The target is a bacterial 5-hydroxyisourate hydrolase, an enzyme of uric acid breakdown. The site on it combines strands, loops and a short helical stretch, offering nonpolar patches, exposed backbone and several charged side chains. The binder is an antibody Fv, with VH and VL each numbered sequentially.

Target sequence: MSAITTHVLDTSRGCPASGVLVVLEVGDDGGYREVGRGTTDGDGRQKGLLPPGERPLQGRYRLTFHTGAYYAALGCESFYPTVSILFEIRDPAQHHHVPLLLSPHGYTTYRGS

Starting binder: VH: QVQLQQSGPELVRPGVSVKISCKGSGYTSTNDAIHWVKQSHAESLEWIGVILLDDGRANYNQKFKDKATMTVDISSSTAYLELARLTSEDSAIYYCARYVLEENPQNYWGQGTLVTVSS VL: DIVMTQTPKFLLVSAGDKVTITCKASQSIYYALTWYQQKPGQSPKLLIYYAKDRAAGVPDRFTGSGYGTDFTFTISTVQAEDLAVYFCQQLYSSQYTFGGGTKVEIK

Computed backbone of the complex, before any changes:
């Protein structure tokens, strides 16, 4: 189980968004460096962005969701080529769940449990 | 174990239509889509379109919009490709494929259906 | 429509050589680039998805890289069974264009 997880729900279809590429990056003064990636499973979840048992360092992180490709596979027009969510890890001991509620022309994210 | 079984080869005269079937098994019904691809020769693959198995919504390559019609029989999980007003330019192998981009991405391709248009 | 320009069209190499194939997209497709292998008489087989991830069972000698418009596919040490036509395909736009293919032959 990774310290950083996500869950993508397609609210326009009322179902999980499976097959969405999610890329995790860590920030520093030189920009962002990829530290993990994966596609969402049949339940819309990505649980393996970091190796099991790996604790992230304190810092800034960016999750990028490739939502445009997801909707294109369904033949659906959408507004966002990708969705990127910047967040901060202040306590590396805590689990960080960053879900995405997605529709073709809008999204919502929050810190989940 | 997803399998895609296509109908057999077609030898037809110019001007008629042909309908190719693609029957799937061993997969879930939600979010399933069938892609159709034309191969005119070994170094030429062209995407024709995609059809959703749950409701029959389709998106076409504009090049094929007046040539191809995709349909689905939801109850039998069978997708169809109909090619209209055939010419020699339509002679090709036609594939159906299912692109699975979930956690362990895979592609499932039918065996191909050879369509030969003879004058 | 996103045009995929694949080069080269043909490679004649010896076993053990490195093979490099490129695809250039006419606009950004982010990571949405797939590489296929099609051996004679067979259906296409997925090798690389999302530009750089190997499909299950694909040997380590096959690698992909790139983001945006410029993508590279490499066979680090080519083997006789790698004789095939290789294709890229963009999966970013709903038009899902293929590259023109690269025929790899082993002498």
């Amino acid at each position: 189980m990774s310290a950083i997880t996500t869950h993508v729900l397609d609210t326009s279809r009322g179902c999980p968004a499976s097959g969405v590429l999610v890329v995790l990056e860590v920030g520093d003064d030189g920009g962002y460096r990829e530290v993990g990636r994966g596609t969402t499973d049949g339940d819309g979840r990505q649980k393996g962005l970091l190796p099991p048992g790996e604790r992230p360092l304190q810092g800034r992180y960016r999750l990028t969701f490739h939502t445009g490709a997801y909707y294109a596979a369904l033949g659906c027009e959408s507004f966002y080529p990708t969705v990127s969510i910047l967040f901060e890890i202040r306590d590396p001991a805590q689990h960080h769940h960053v879900p995405l509620l997605l529709s073709p022309h809008g999204y919502t994210t929050y810190r989940g449990s | 174990q997803v399998q895609l079984q296509q109908s057999g080869p077609e030898l037809v005269r110019p001007g008629v239509s042909v309908k190719i079937s693609c029957k799937g098994s061993g997969y879930t019904s939600t979010n399933d889509a069938i892609h159709w691809v034309k191969q005119s020769h070994a170094e030429s693959l062209e995407w024709i379109g995609v059809i959703l198995l749950d409701d029959g919504r389709a998106n076409y390559n504009q090049k094929f919009k007046d040539k191809a019609t995709m349909t689905v029989d939801i109850s039998s999980s069978t997708a169809y490709l109909e090619l209209a007003r055939l010419t020699s330019e339509d002679s090709a192998i036609y594939y159906c494929a299912r692109y699975v981009l979930e956690e362990n991405p895979q592609n499932y391709w039918g065996q191909g259906t050879l369509v030969t248009v003879s004058s | 429509d996103i045009v995929m320009t694949q080069t080269p069209k043909f490679l004649l190499v010896s076993a053990g050589d490195k093979v490099t194939i490129t695809c250039k997209a006419s606009q950004s497709i982010y990571y949405a680039l797939t590489w296929y292998q099609q051996k004679p008489g067979q259906s296409p087989k997925l090798l690389i998805y999302y530009a750089k991830d190997r499909a299950a069972g694909v040997p380590d000698r096959f690698t992909g890289s790139g983001y945006g418009t410029d993508f590279t596919f490499t066979i680090s040490t080519v083997q006789a069974e790698d004789l095939a036509v290789y294709f890229c395909q963009q999966l970013y736009s709903s038009q899902y264009t293929f590259g023109g293919g690269t025929k790899v032959e082993i002498k």

All structures and binding effects described here come from computation, and none has been observed experimentally. Each mutant is compared with the parent sequence, meaning the best design up to that point.

## Mutant 1: VL 96

Replacing Y with F at position 96 of VL, in CDR-L3, is computed to be favorable. The tyrosine rests against target A72 and hydrogen-bonds to the backbone of A73. Phenylalanine gives up that bond and lies against both alanines, which suggests that this small nonpolar patch suits a plain ring. The mutant becomes the parent sequence.

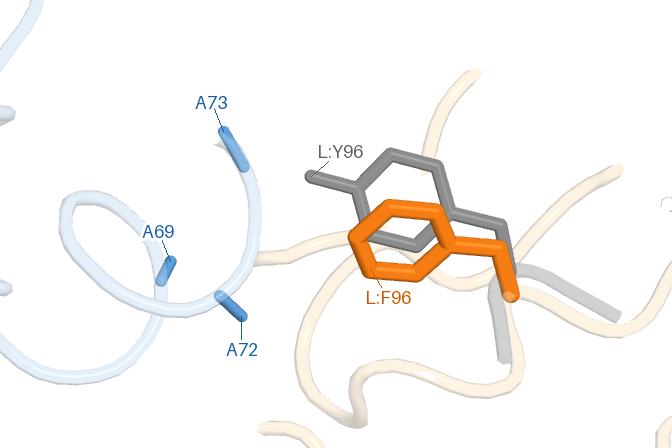
Y to F at VL position 96 near target A69, A72 and A73, with the old side chain gray, the new one orange and target residues blue. These views use one predicted model apiece and draw its polar contacts as dashes; only those that persist from model to model count as bonds in the text.

## Mutant 2: VH 101, 102 and 105

CDR-H3 of VH takes L to F at position 101, E to A at position 102 and P to G at position 105. The mutant scores above the parent sequence.

In the parent, L101 makes backbone hydrogen bonds with target S18 and G19, and E102 makes one with T39. Now F101 bonds to T39, while A102 sits against target D41. Position 105 loses a faint contact with T39, and VL Y31 loses a hydrogen bond to target R37. Removing a negative charge near D41 may help, although no replacement is isolated. All three are carried forward.

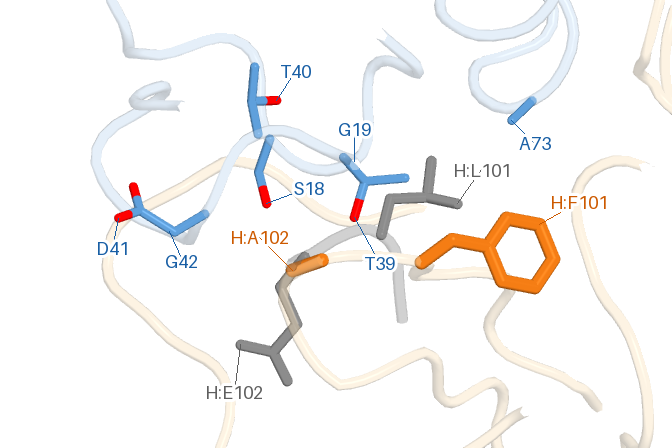
L to F at VH position 101 and E to A at position 102, with target S18, G19, T39 and D41.

## Mutant 3: VH 33 and 104, VL 30

A to P at position 33 and N to G at position 104 of VH, with Y to L at position 30 of VL, leave the score about level. P33 reaches target L74, where alanine only grazed A73, and position 104 has no lasting contact either way. L30 keeps target P81 but loses T82. Elsewhere, VH N31 gains a backbone hydrogen bond to target R13, and VL Y92 leaves P81. Gains and losses may cancel, and the parent sequence stays.

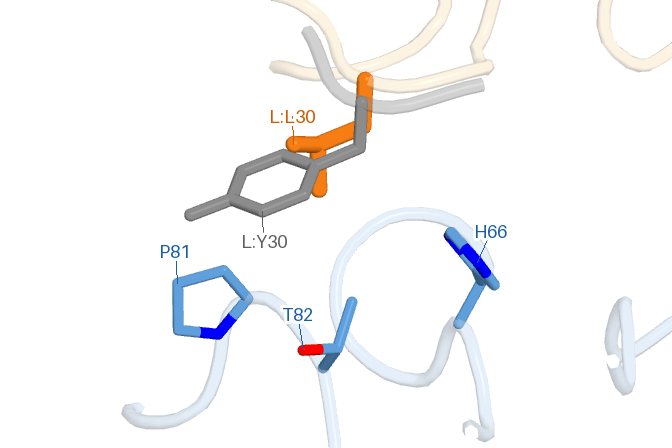
Y to L at VL position 30, beside target H66, P81 and T82.

## Mutant 4: VH 54, VL 30 and 91

Here VH has D to E at position 54, and VL has Y to F at position 30 and L to R at position 91. The computed effect is neutral, so none is kept. E54 preserves the salt bridge to target R13, F30 still covers P81 and T82, and R91 only skims the helix, as leucine did. VH E103 adds a backbone hydrogen bond to target T39, but the chemistry is otherwise much the same.

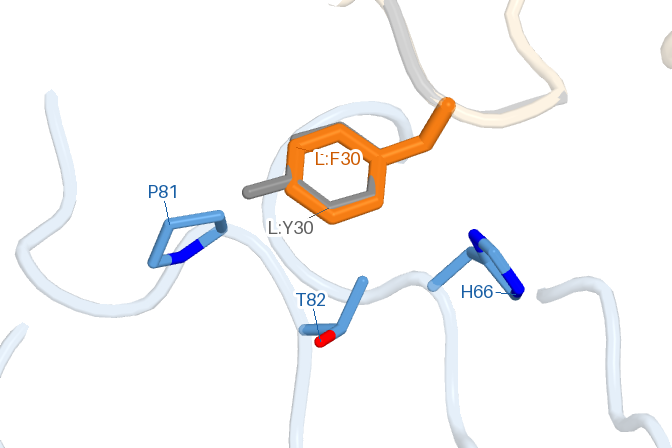
Y to F at VL position 30, with target H66, P81 and T82.

## Mutant 5: VL 30, 49 and 50

VL receives Y to W at position 30, Y to L at position 49 and Y to M at position 50, a set computed to be strongly unfavorable. No reliable binding mode emerges. In the parent sequence, Y30 covers target P81 and T82, and framework Y49 brushes T39. Y50 in CDR-L2 lies against L21 and T39 and hydrogen-bonds with G19 and R37. Methionine has neither its ring nor its hydroxyl, making that replacement a plausible but unproven cause.

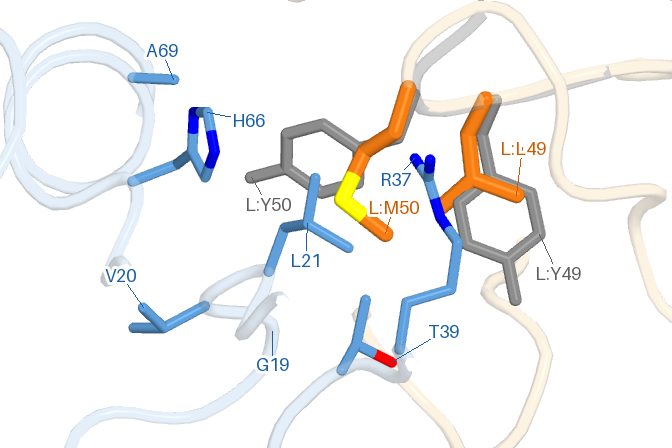
Y to L at VL position 49 and Y to M at position 50, overlaid on the parent pose near target G19, L21, R37 and T39.

## Mutant 6: VH 59, VL 31 and 91

With N to D at position 59 of VH, plus Y to N at position 31 and L to F at position 91 of VL, the mutant scores far below the parent sequence. It cannot be placed with confidence. N59 and L91 had only marginal contacts, whereas Y31 in CDR-L1 spanned target L21, V23 and H66. A small polar asparagine would probably cover that largely nonpolar surface poorly.

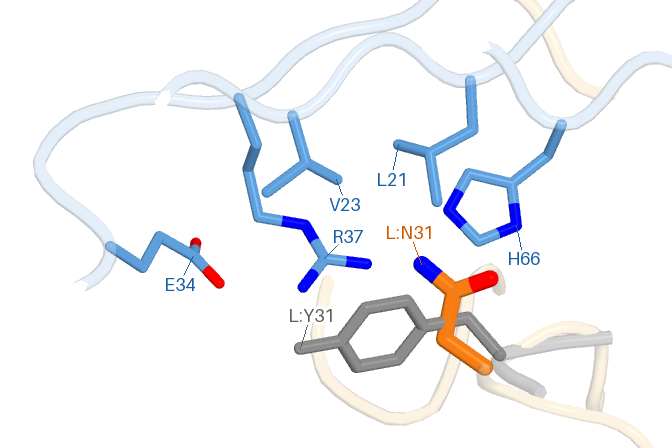
Y to N at VL position 31, overlaid on the parent pose near target L21, V23 and H66.

## Mutant 7: VL 52

K to D at position 52 of VL is computed to be unfavorable. The lysine forms a salt bridge with target E34 and lies along R37 despite their like charges. Aspartate pairs with R37 instead, and VL Y31 gains a hydrogen bond to that arginine. However, the E34 bridge goes, as do the bonds from VL D53 and Y50 to R37. Fixing one apparent repulsion seems to disrupt a more valuable network.

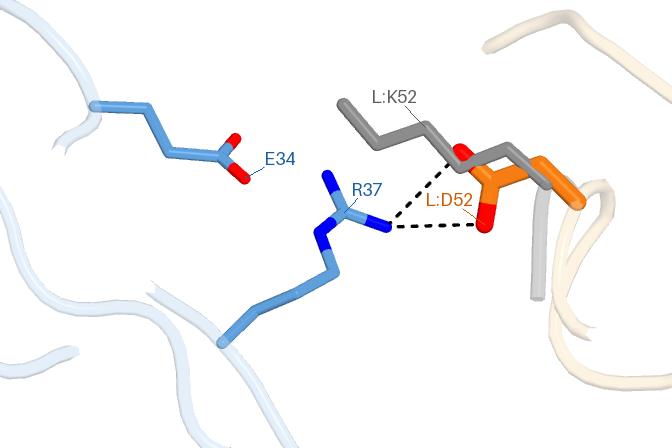
K to D at VL position 52, with target E34 and R37.

## Mutant 8: VH 50 and 103, VL 31

V to S at position 50 and E to K at position 103 of VH join Y to N at position 31 of VL. The result falls far below the parent sequence.

The binder shifts on the target. S50 gains a hydrogen bond to the backbone of target L74, but K103 forms no salt bridge with D41, and N31 merely grazes H66, leaving L21 and V23. New contacts appear at A73, G75 and H66, while VH F101 and VL Y50 lose their bonds to target T39 and G19, respectively. Loss of the ring at 31 is again a suspect.

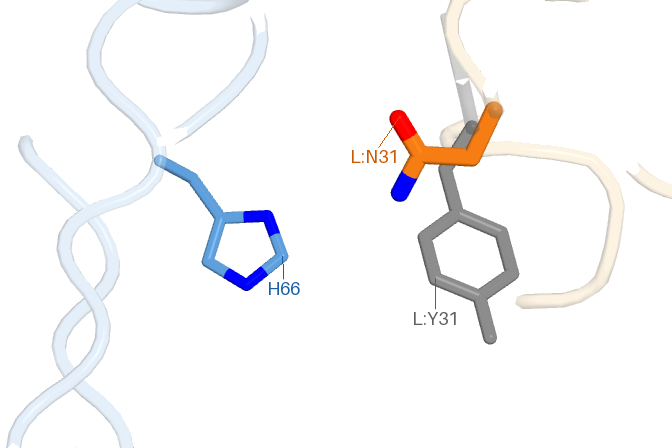
Y to N at VL position 31 near target H66, with the old binder overlaid on the new pose.

## Mutant 9: VH 52, VL 30, 31 and 94

This mutant pairs L to F at position 52 of VH with three VL replacements: Y to V at position 30, Y to S at position 31 and S to F at position 94. It is computed to be highly unfavorable, with no dependable pose. Both CDR-L1 rings that covered the target are gone, and bulkier groups appear where L52 met target L74 and S94 skimmed A72. Lost coverage or crowding could be responsible.

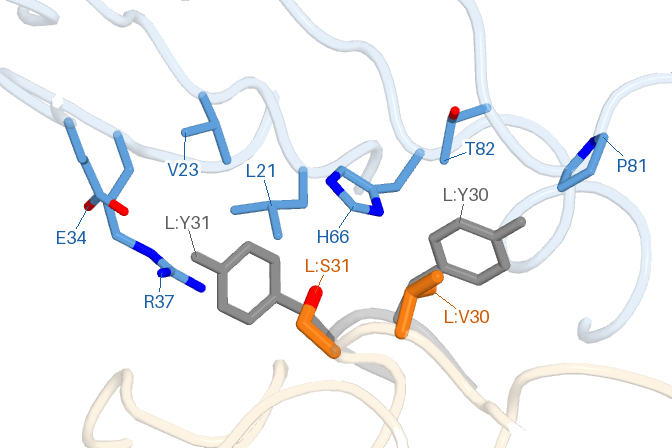
Y to V at VL position 30 and Y to S at position 31, overlaid on the parent pose near target L21, V23, H66, P81 and T82.

## Mutant 10: VH 54 and 102, VL 31

D to G at position 54 and A to L at position 102 of VH, with Y to I at position 31 of VL, score well below the parent sequence, a large drop. G54 forfeits the salt bridge to target R13. L102 stays against D41 and adds a backbone hydrogen bond to T39, while I31 keeps L21 and H66 but misses V23. VL Y30 and Y50 also lose contacts with target T82 and R37, respectively. A new bond from VL S94 to target E77 apparently cannot compensate.

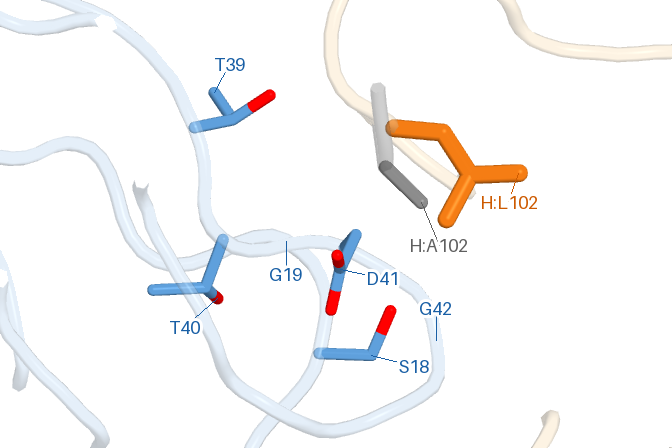
A to L at VH position 102, with target T39, T40 and D41.

## Mutant 11: VH 33

On its own, A to P at position 33 of VH makes no appreciable difference to the score. As in mutant 3, proline trades a glancing contact with target A73 for a firmer one with L74. That added nonpolar contact seems to be worth little, and A33 remains.

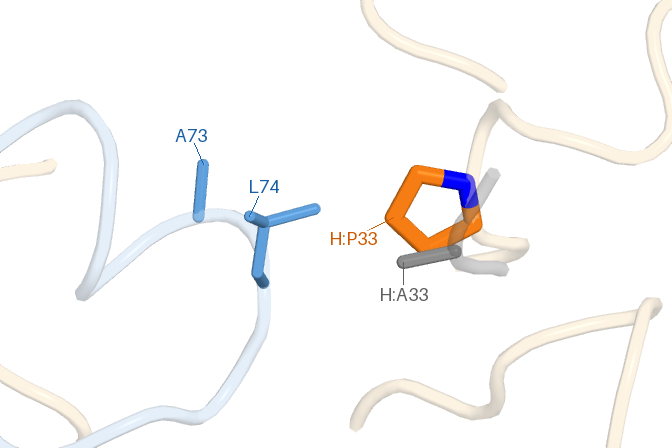
A to P at VH position 33, beside target A73 and L74.

## Mutant 12: VL 32

A to M at position 32 of VL scores below the parent sequence. Alanine scarcely reaches target A69, whereas methionine contacts L21, H66 and A69, and VL Y30 gains H66 as well. These extra contacts do not explain the decline, though a long side chain might be strained in this space.

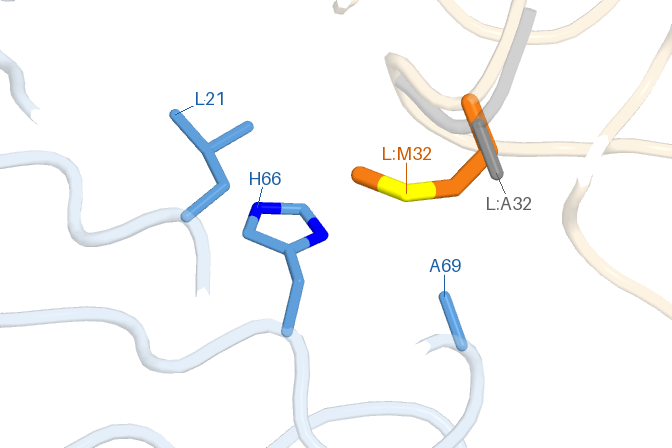
A to M at VL position 32, among target L21, H66 and A69.

## Mutant 13: VL 30

For Y to T at position 30 of VL, the computed effect is negligible, and the parent sequence is retained. Threonine abandons target P81 and T82 and just brushes H66, while VL Y49 settles against target T39. Together with mutants 3 and 4, this suggests that the ring at 30 is dispensable.

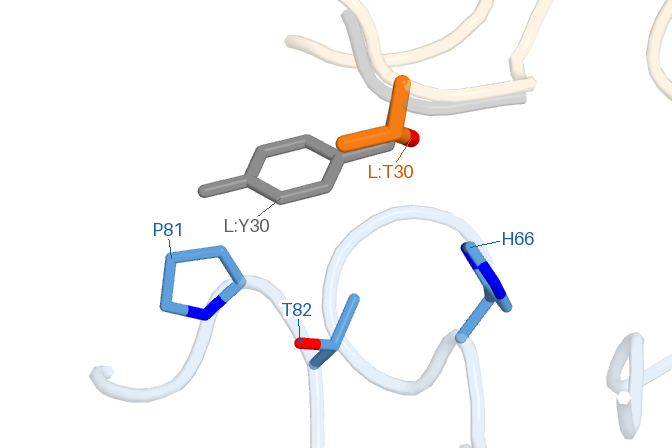
Y to T at VL position 30, with target H66, P81 and T82.

## Mutant 14: VH 33 and 101, VL 53 and 94

VH takes A to M at position 33 and F to T at position 101, and VL takes D to W at position 53 and S to F at position 94. The combination is computed to be strongly unfavorable and yields no trustworthy complex. Tryptophan cannot reproduce the salt bridge from D53 to target R37. Threonine may alter the loop where F101 bonded to T39, and positions 33 and 94 add bulk near the helix. Their effects cannot be separated.

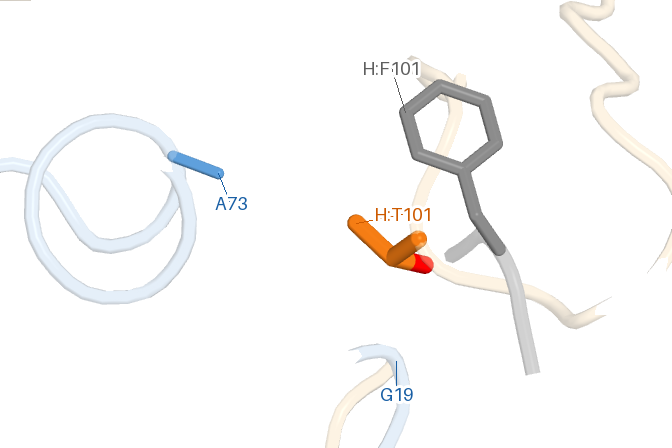
F to T at VH position 101, with target G19 and A73.

## Mutant 15: VH 30 and 102, VL 50 and 91

The replacements are T to A at position 30 and A to L at position 102 in VH, and Y to M at position 50 and L to E at position 91 in VL. This mutant scores far below the parent sequence, and its placement is uncertain. T30 and L91 were only lightly engaged. Suspicion falls more on losing Y50, as in mutant 5, and enlarging position 102 beside target D41, as in mutant 10.

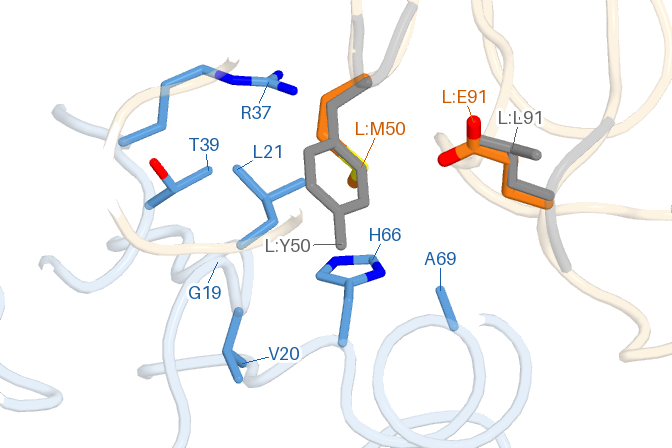
Y to M at VL position 50 and L to E at position 91, overlaid on the parent pose near target G19, L21, R37, T39 and A69.

## Mutant 16: VH 50, 100 and 103, VL 93

V to H at position 50, V to D at position 100 and E to Y at position 103 of VH accompany S to I at position 93 of VL. Together they are computed to be favorable.

E103 held a negative charge close to target D41. Y103 removes that likely repulsion, lies across D41 and G42, and hydrogen-bonds to the G42 backbone. H50 rests against target A73, which valine only grazed. VH R57 is no longer close to the like-charged target R13 and bonds to the backbone of L74 and G75. D100 and I93 make no persistent contact, and VL Y92 and F96 lose target P81 and A73, respectively. The credit belongs to the set, which becomes the parent sequence.

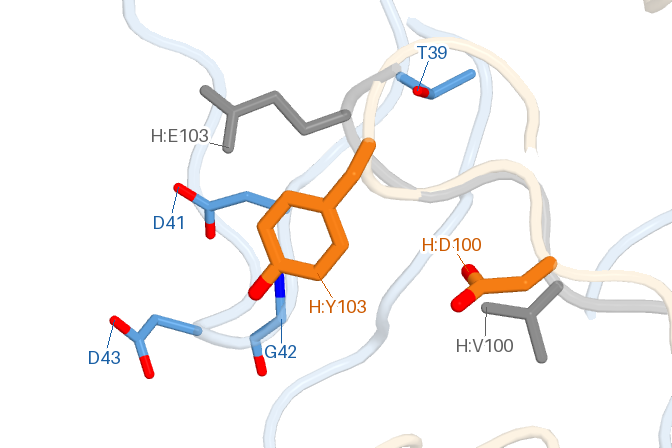
V to D at VH position 100 and E to Y at position 103, with target T39, D41, G42 and D43.

## Mutant 17: VH 29, 52 and 102

In VH, S to T at position 29, L to F at position 52 and A to L at position 102 put the score far below the parent sequence. No convincing pose is found. S29 had no regular contact, but L52 met target L74 and A102 met D41. Enlarging either may crowd the interface, consistent with mutants 9, 10 and 15.

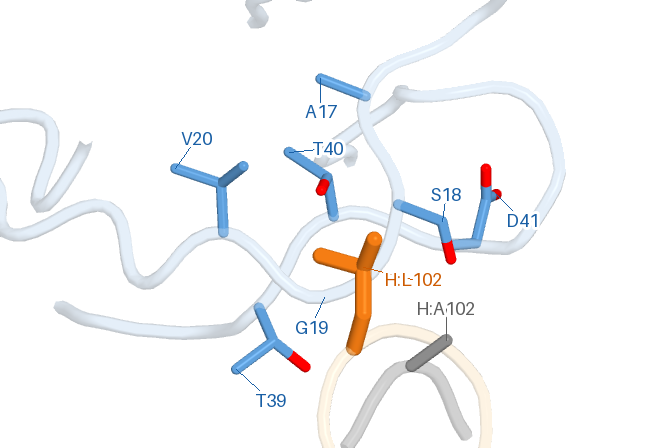
A to L at VH position 102, overlaid on the parent pose near target S18, G19, T39 and D41.

## The resulting design

Mutant 16, which includes the replacements of mutants 1 and 2, is the best overall. It scores far above the starting binder, and its interface is predicted with confidence.

Final binder: VH: QVQLQQSGPELVRPGVSVKISCKGSGYTSTNDAIHWVKQSHAESLEWIGHILLDDGRANYNQKFKDKATMTVDISSSTAYLELARLTSEDSAIYYCARYDFAYNGQNYWGQGTLVTVSS VL: DIVMTQTPKFLLVSAGDKVTITCKASQSIYYALTWYQQKPGQSPKLLIYYAKDRAAGVPDRFTGSGYGTDFTFTISTVQAEDLAVYFCQQLYISQFTFGGGTKVEIK

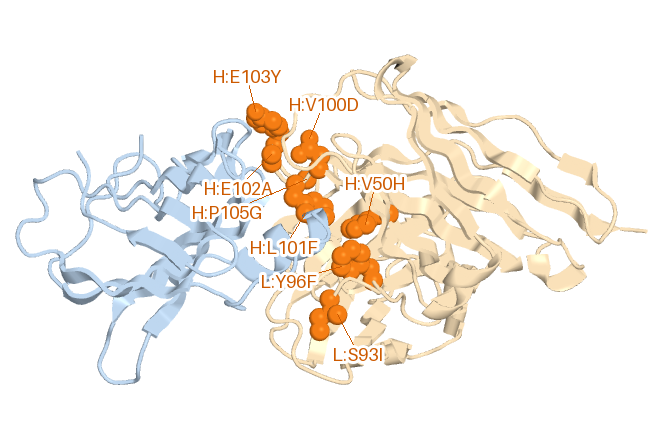
The final complex, with the target pale blue, the binder pale orange and side chains that differ from the start as orange spheres.

## What the target wants

On the target's strands, the predictions favor tyrosines at VL 31 and 50, covering the surface around L21, V23, H66 and T39. Every mutant lacking either scores far lower, although each has other replacements too. They also favor complementary charges: VL K52 for target E34, VL D53 for R37, and an acidic side chain at VH 54 for R13.

Around target T39, D41 and G42, the favored CDR-H3 is uncharged where it makes contact, with F101, a small A102 and a hydrogen-bonding Y103. Along the target helix, VL F96 and VH H50 and L52 cover A72 to L74, while VH R57 bonds to exposed backbone. VL 30 is more permissive, accepting F, L or T.

The predictions argue against reversing the charge at VL 52 or placing methionine at VL 32. More tentatively, they disfavor acids facing target D41 and added bulk at VH 52, VH 102 or VL 94.